# Designing a minibinder against a Chloroflexia phosphoribohydrolase

A loop phenylalanine stands out at this site on cytokinin riboside 5'-monophosphate phosphoribohydrolase from Chloroflexia, among hydrophobic neighbours bordered by serines and charged residues. The binder has 63 residues and faces it with two helices.

Target sequence: MEEGITVLQHTITVYCSSSDAVSEVYQAAACELGRLIVERGYLLVYGGSRSGLMGLVSEAALAAGGTVIGIMPELFQAARAAHNTEIELIITDGMRARKAMMEDRADAFIALPGGFGTFEEVLEVITNKQLALHHKPIVLLNINDYYAPLLAQVETAVAQHFIRPEYRNLFTVATTPIAALDAVATGIVPHRA

Starting binder: MTPLQIADEMMDRLFELYEALENAAEAAGGGAEDSPGAKRVREILRTLVEALAAEEEKLMAQQ

Predicted structure:
């Protein structure tokens, strides 16, 4: 053990669905992403559910030997007993504190395909970056062209002057987990440690 | 759906309900979460979450 020097690992927060009903192409991407996060030396932060893509990304990261941190509100602390005990849980006072903790702990964000909760989370971190509240990389992982309609809406908003053209650069679009992590690596600011 | 999958689905619905209740209280000015009635509703939800978590644990042990 190399004492006296702590190497700070960068943390990636993943936003994704807890739905078990999604197709295999999204499930495979979640598994690959979880493995690659760990292989690239990152810590994983996620929403704490064992279901759906959340479960797949977290279990893949654990299977690769990584550190996995789930953020859960106190009221749902008991759900941890039905979950993998190797996952470190941070318990928050309410859902808003949970969202803030997931954002604050991140050095970068990756959004897997998901529903309205995922849209809300990723758009919030994009908006906060637009407001210069952070400068962290944000990646939309566009598996199976899932995000193509949202991206088309963004282009319409730019064309109609609701979004300034330079704000297209607030996030990156990747089509594979490898490309997503390459984008993260390019954008991560080293810790001040 | 297996019994465990049903329980997991129910847990997800409780999580969404909790978020909806929190958002409703915030829209009402923040103080509504501190009312005795709101606290009673939250404790009912906690009881459901705890009971469902215990059931999930039992079902997982059967796999």
């Amino acid at each position: 053990m190399e004492e006296g020097i702590t190497v700070l690992q960068h943390t990636i927060t993943v936003y994704c669905s807890s739905s078990d009903a999604v197709s295999e192409v999204y499930q495979a991407a979640a598994c690959e992403l979880g493995r690659l996060i760990v292989e690239r030396g990152y810590l994983l932060v996620y929403g704490g559910s064992r279901s759906g893509l959340m479960g797949l990304v977290s279990e893949a990261a654990l299977a690769a030997g990584g550190t996995v941190i789930g953020i859960m509100p106190e009221l749902f602390q008991a759900a941890r007993a039905a979950h993998n005990t190797e996952i470190e849980l941070i318990i928050t006072d309410g859902m808003r504190a949970r969202k803030a903790m997931m954002e604050d702990r991140a050095d970068a964000f990756i959004a897997l395909p998901g529903g309205f909760g995922t849209f809300e989370e990723v758009l919030e971190v994009i908006t906060n970056k637009q407001l210069a509240l952070h400068h962290k990389p944000i990646v939309l992982l566009n598996i199976n062209d899932y995000y193509a309609p949202l991206l088309a809406q963004v282009e319409t908003a730019v064309a109609q002057h609701f979004i300034r053209p330079e704000y297209r650069n607030l996030f990156t679009v990747a089509t594979t987990p490898i490309a997503a992590l390459d984008a993260v690596a390019t954008g991560i600011v080293p810790h001040r440690a | 759906m297996t019994p465990l999958q049903i329980a997991d689905e129910m847990m997800d619905r409780l999580f969404e309900l909790y978020e909806a209740l929190e958002n409703a209280a915030e829209a009402a000015g923040g103080g509504a979460e501190d009312s005795p009635g709101a606290k009673r509703v939250r404790e009912i939800l906690r009881t459901l979450v705890e009971a469902l978590a215990a059931e999930e644990e039992k079902l997982m042990a059967q796999q």

All structures and binding changes here come from computation, and none is confirmed by measurement. Each candidate is compared with the parent sequence, the best design so far. Substitutions are always in the binder.

## p.Leu45Ile

What's the verdict on p.Leu45Ile? Neutral: predicted binding is about the same, so the parent stays. In helix 2, isoleucine keeps leucine's contact with target Leu75 and adds Phe76, while binder Val49 loses Leu75. The changes may cancel.

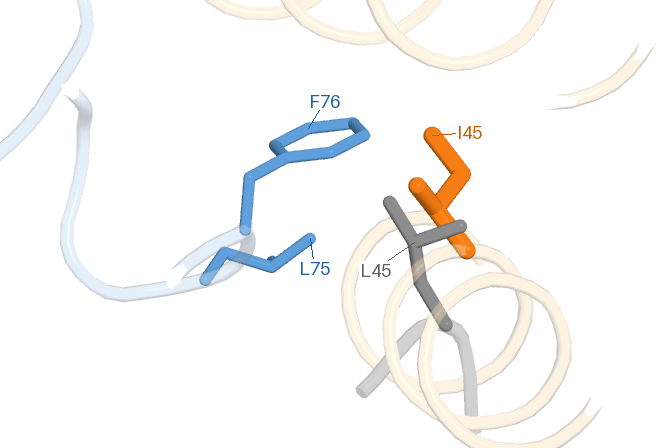
p.Leu45Ile beside Leu75 and Phe76, with the old side chain gray, the new one orange and target residues blue. Here and below, any dashes link polar atoms that lie close in one sampled model; the text follows the consensus of the predictions, so the two can differ.

## p.Glu19His, p.Glu22Lys, p.Glu50Tyr and p.Glu57Lys

After these substitutions, does the binder bind more or less avidly? Far less avidly, the prediction suggests, and no reliable pose emerges. In helix 1, the parent's Glu19 pairs with target Lys99, and Glu22 hydrogen-bonds to the backbone of Met95 and Arg96. Its Glu50 and Glu57, in helix 2, only graze the target. Lysine near target Arg96 might be repelled, but no substitution is isolated.

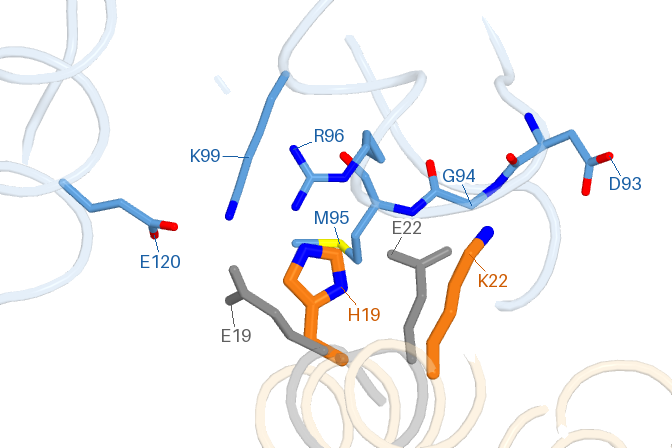
p.Glu22Lys and p.Glu19His laid onto the parent's pose, near target Met95, Arg96, Lys99 and Glu120.

## p.Leu4Phe

Is the p.Leu4Phe candidate predicted to bind more strongly? No, it appears to bind more weakly, and its placement is uncertain. Leu4, early in helix 1, rests against target Arg50. A larger, rigid ring may fit there less well.

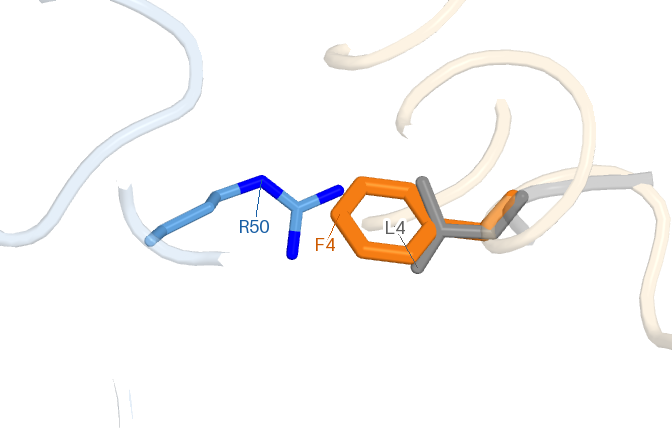
p.Leu4Phe laid onto the parent's pose, beside target Arg50.

## p.Phe15Val, p.Tyr18Thr and p.Glu19Leu

Should this combination be avoided? Yes, predicted binding drops sharply, leaving no dependable pose. The parent's Phe15 and Tyr18, in helix 1, both cover target Pro73, Phe76 and Met95. Smaller side chains probably leave this hydrophobic patch underfilled, although leucine also removes the salt bridge to target Lys99.

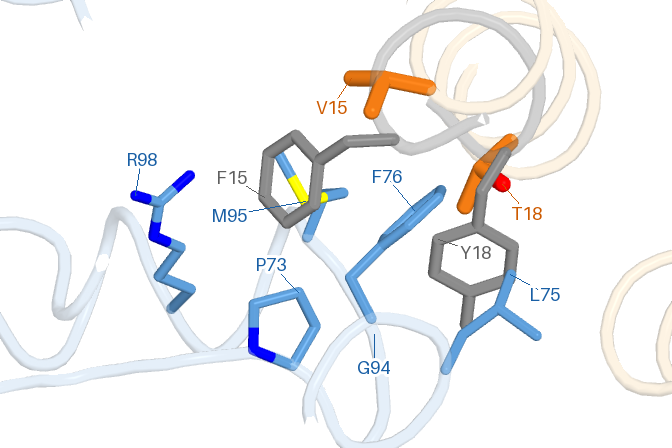
p.Tyr18Thr and p.Phe15Val near target Pro73, Leu75, Phe76 and Met95.

## p.Asp12Pro, p.Phe15Glu, p.Glu22Asp and p.Glu57Asn

What's the binding outcome of these substitutions? A large predicted reduction, with no trustworthy pose. Proline cannot reproduce Asp12's hydrogen bond to target Ser18 and may distort helix 1. Glutamate puts charge where Phe15 meets hydrophobic surface, and aspartate shortens Glu22's reach. Any of these could contribute.

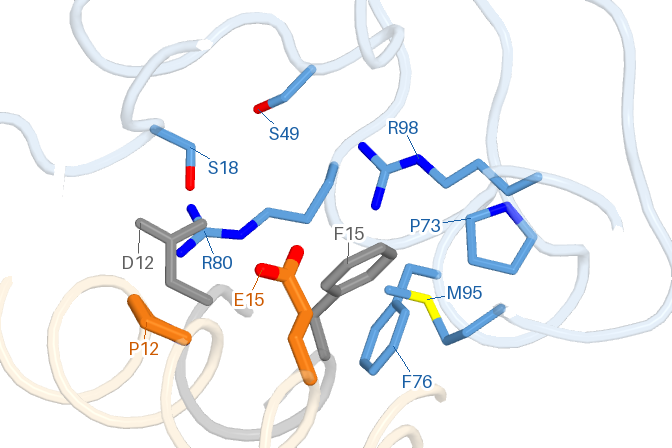
p.Phe15Glu and p.Asp12Pro near target Ser18, Pro73, Phe76 and Met95.

## p.Met11Glu, p.Tyr18Leu and p.Glu22Arg

What's the verdict on this trio? Strongly unfavourable: predicted binding is much weaker, and the pose is unresolved. The parent's Met11, in helix 1, lies against target Phe76 and Ala79. Adding charge there, removing Tyr18's ring and placing arginine near target Arg96 are all plausible costs.

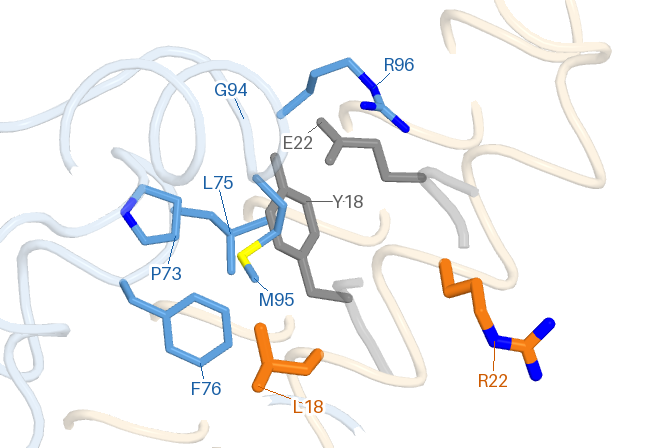
p.Tyr18Leu and p.Glu22Arg laid onto the parent's pose, near target Leu75, Phe76, Met95 and Arg96.

## p.Asp12Asn, p.Leu45Ile, p.Glu56Gln and p.Met60Ile

After these substitutions, does the binder bind more or less avidly? More avidly, by prediction, and this candidate becomes the parent sequence.

Whereas Asp12 hydrogen-bonds to target Ser18, Asn12 bonds to that residue's backbone and to Ser51. An amide can both donate and accept hydrogen bonds, which may suit this loop. In helix 2, Ile45 keeps target Leu75 while Val49 loses it, Gln56 keeps Ala82, and Ile60 touches Arg50 as well as Ala82. The gain belongs to the group, though p.Leu45Ile alone is neutral.

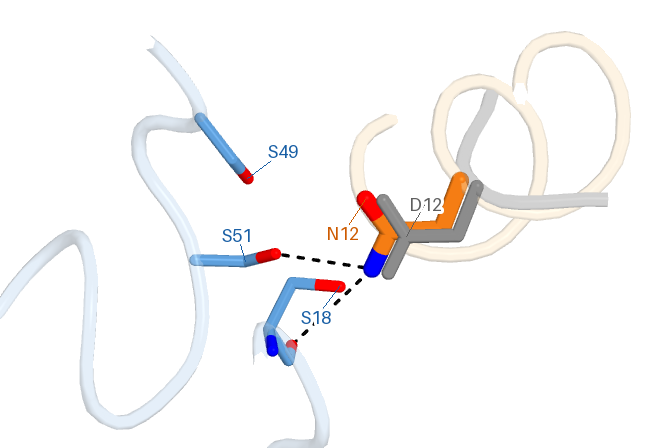
p.Asp12Asn beside target Ser18, Ser49 and Ser51.

## p.Leu4Thr, p.Leu14Tyr and p.Arg46Phe

Is this candidate predicted to bind more strongly? No, it appears far weaker, without a credible pose. The parent's Arg46, in helix 2, touches target Leu75 and forms a salt bridge with Glu74, which phenylalanine cannot do. The replaced leucines contact target Arg50 and Phe76, so the cause remains open.

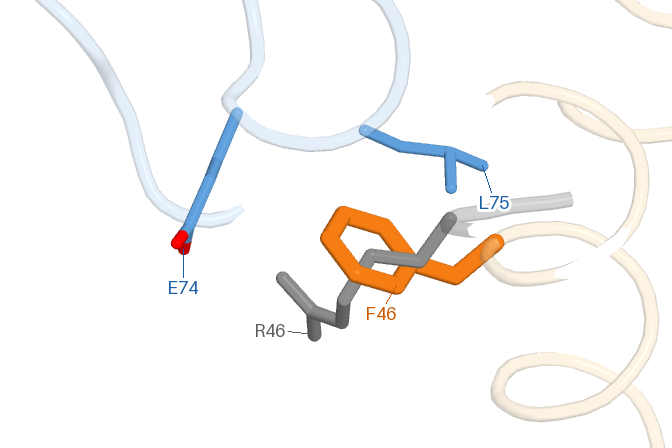
p.Arg46Phe beside target Glu74 and Leu75.

## p.Glu19Arg

Should p.Glu19Arg be avoided? No, it boosts predicted binding and is carried forward.

Glu19 pairs with target Lys99 but sits near the like-charged Glu120. Arginine keeps the Met95 contact and forms salt bridges with Glu120 and Glu121. This apparently outweighs losing Lys99 and approaching the positive Arg98. Elsewhere, binder Ile45 gains target Phe76, while Glu22 loses Gly94 and its hydrogen bond to Met95.

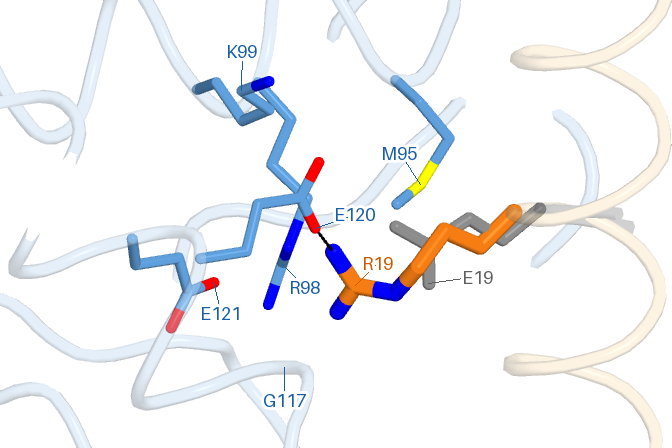
p.Glu19Arg among target Met95, Arg98, Lys99, Glu120 and Glu121.

## p.Leu14Tyr, p.Glu50Tyr, p.Ala53Ser and p.Glu57Gln

What's the binding outcome of this set? A predicted reduction. Tyr14 keeps target Phe76, and Tyr50 keeps Ala78. In helix 2, Ser53 trades alanine's packing on Ala78 for a hydrogen bond to its backbone, and Gln57 settles against Ala81 and Ala82. These contacts do not readily explain the loss.

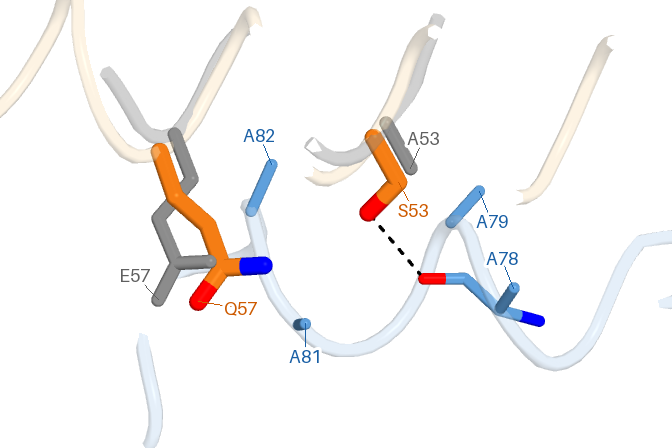
p.Ala53Ser and p.Glu57Gln near target Ala78, Ala79, Ala81 and Ala82.

## p.Asn12Ser, p.Tyr18Ile, p.Arg42Tyr and p.Ala53Glu

What's the verdict on these four? Very unfavourable, with far weaker predicted binding and no settled pose. Serine may fall short of Asn12's partners, isoleucine lacks Tyr18's broad face, and glutamate brings bulk and charge against target Ala78. The parent's Arg42 only brushes target Leu75. No single cause can be assigned.

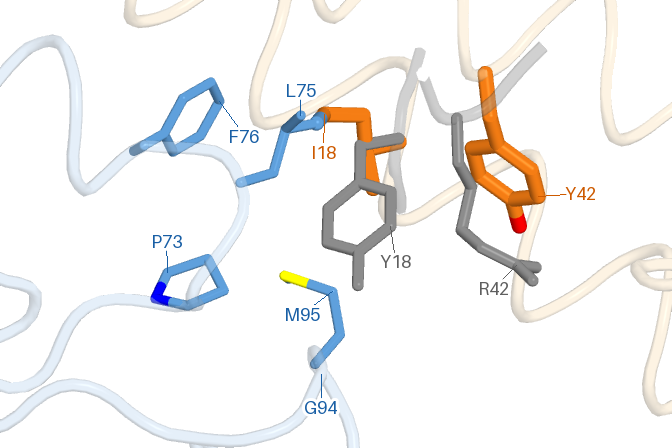
p.Tyr18Ile and p.Arg42Tyr near target Pro73, Leu75, Phe76 and Met95.

## p.Glu57Gln

After p.Glu57Gln, does the binder bind more or less avidly? Apparently neither; predicted binding looks unchanged, and the parent stays. Glutamate skims target Ala81, and glutamine skims Ala81 and Ala82. The earlier loss involving this substitution therefore probably depends on its companions.

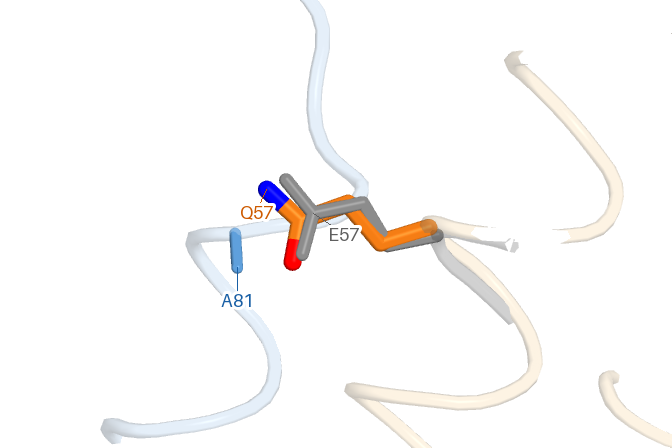
p.Glu57Gln beside target Ala81.

## p.Leu4Ile, p.Phe15Val, p.Arg19Lys and p.Ala53Thr

Is this candidate predicted to bind more strongly? No, it appears to bind more weakly. Val15 keeps target Phe76 and Met95 but loses Pro73 and Arg98. Lys19 keeps Glu120 but loses Glu121 and Met95, and binder Met11 loses Ala79. Ile4 retains Arg50, Thr53 adds Ala79, and binder Tyr18 and Glu22 regain some contacts. Thinner packing around target Met95 may outweigh those gains.

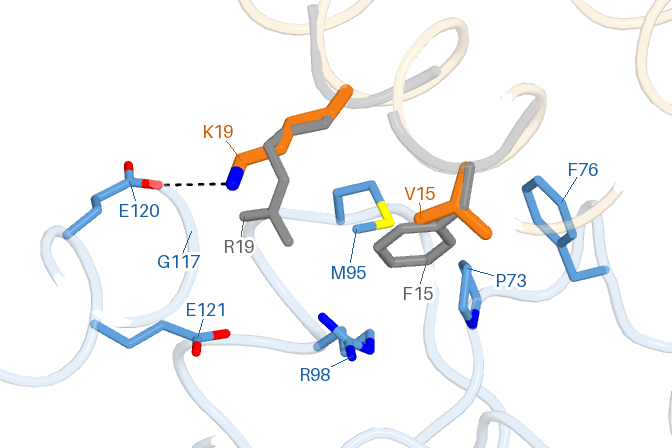
p.Arg19Lys and p.Phe15Val near target Phe76, Met95, Glu120 and Glu121.

## p.Gln56Phe

Should p.Gln56Phe be avoided? Yes, predicted binding falls steeply, and no convincing pose remains. Gln56 lies against target Ala82, as glutamate does in the starting binder. That spot may accept a flexible polar chain but lack room for a ring.

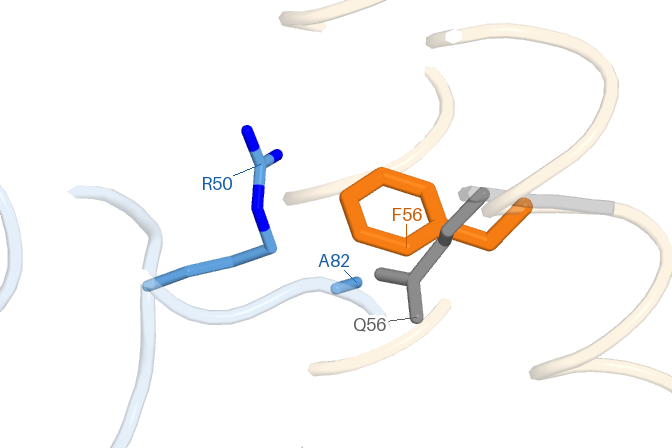
p.Gln56Phe laid onto the parent's pose, near target Arg50 and Ala82.

## p.Met10Arg, p.Leu48Glu and p.Gln62Glu

What's the binding outcome of these substitutions? A predicted improvement, and all three are kept. None of these positions, one in helix 1 and two in helix 2, contacts the target steadily before or after. Binder Arg42 now lies against target Leu75, but it also does so in a weaker candidate. The contacts leave the gain unexplained; an effect on the binder's own fold is possible.

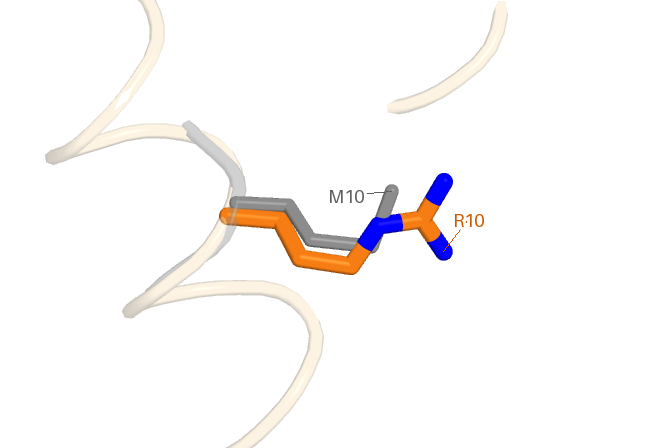
p.Met10Arg, with no target residue close enough to be drawn.

## The resulting design

The best design carries p.Met10Arg, p.Asp12Asn, p.Glu19Arg, p.Leu45Ile, p.Leu48Glu, p.Glu56Gln, p.Met60Ile and p.Gln62Glu. It is predicted to bind far better than the starting binder, with a confidently modelled interface.

Final binder: MTPLQIADERMNRLFELYRALENAAEAAGGGAEDSPGAKRVREIIRTEVEALAAEQEKLIAEQ

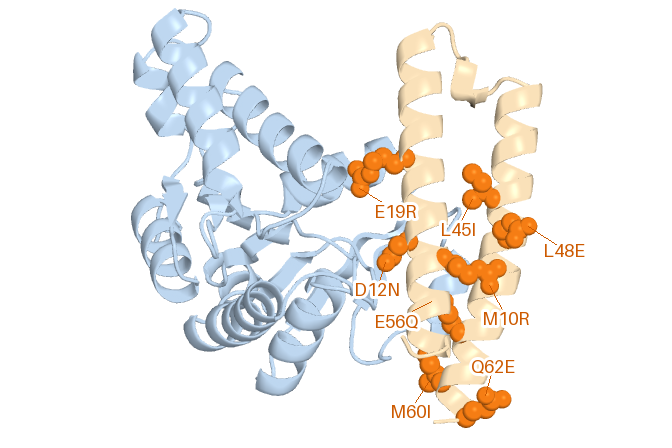
The whole final complex, with the target pale blue, the binder pale orange and side chains that differ from the start as orange spheres.

## What this target wants from a binder

The predictions favour broad hydrophobic cover over target Pro73, Leu75, Phe76 and Met95. Binder Phe15 and Tyr18 supply it, supported by Met11, Leu14, Ile45 and Val49. Every candidate replacing either aromatic fares worse, though always alongside other substitutions.

Around that patch, they favour matched polar partners. Arginine at binder position 19, facing target Glu120, is the only gain traced to one substitution. The best design also sets Asn12 against target Ser18 and Ser51, Arg46 against Glu74, Asp8 against Arg50 and Glu33 against Arg96.

They disfavour phenylalanine at binder positions 4 and 56, where leucine and glutamine fit. Less certainly, they argue against acidic residues at 11, 15 and 53, positive charge at 22 and proline at 12, each tested only in combination.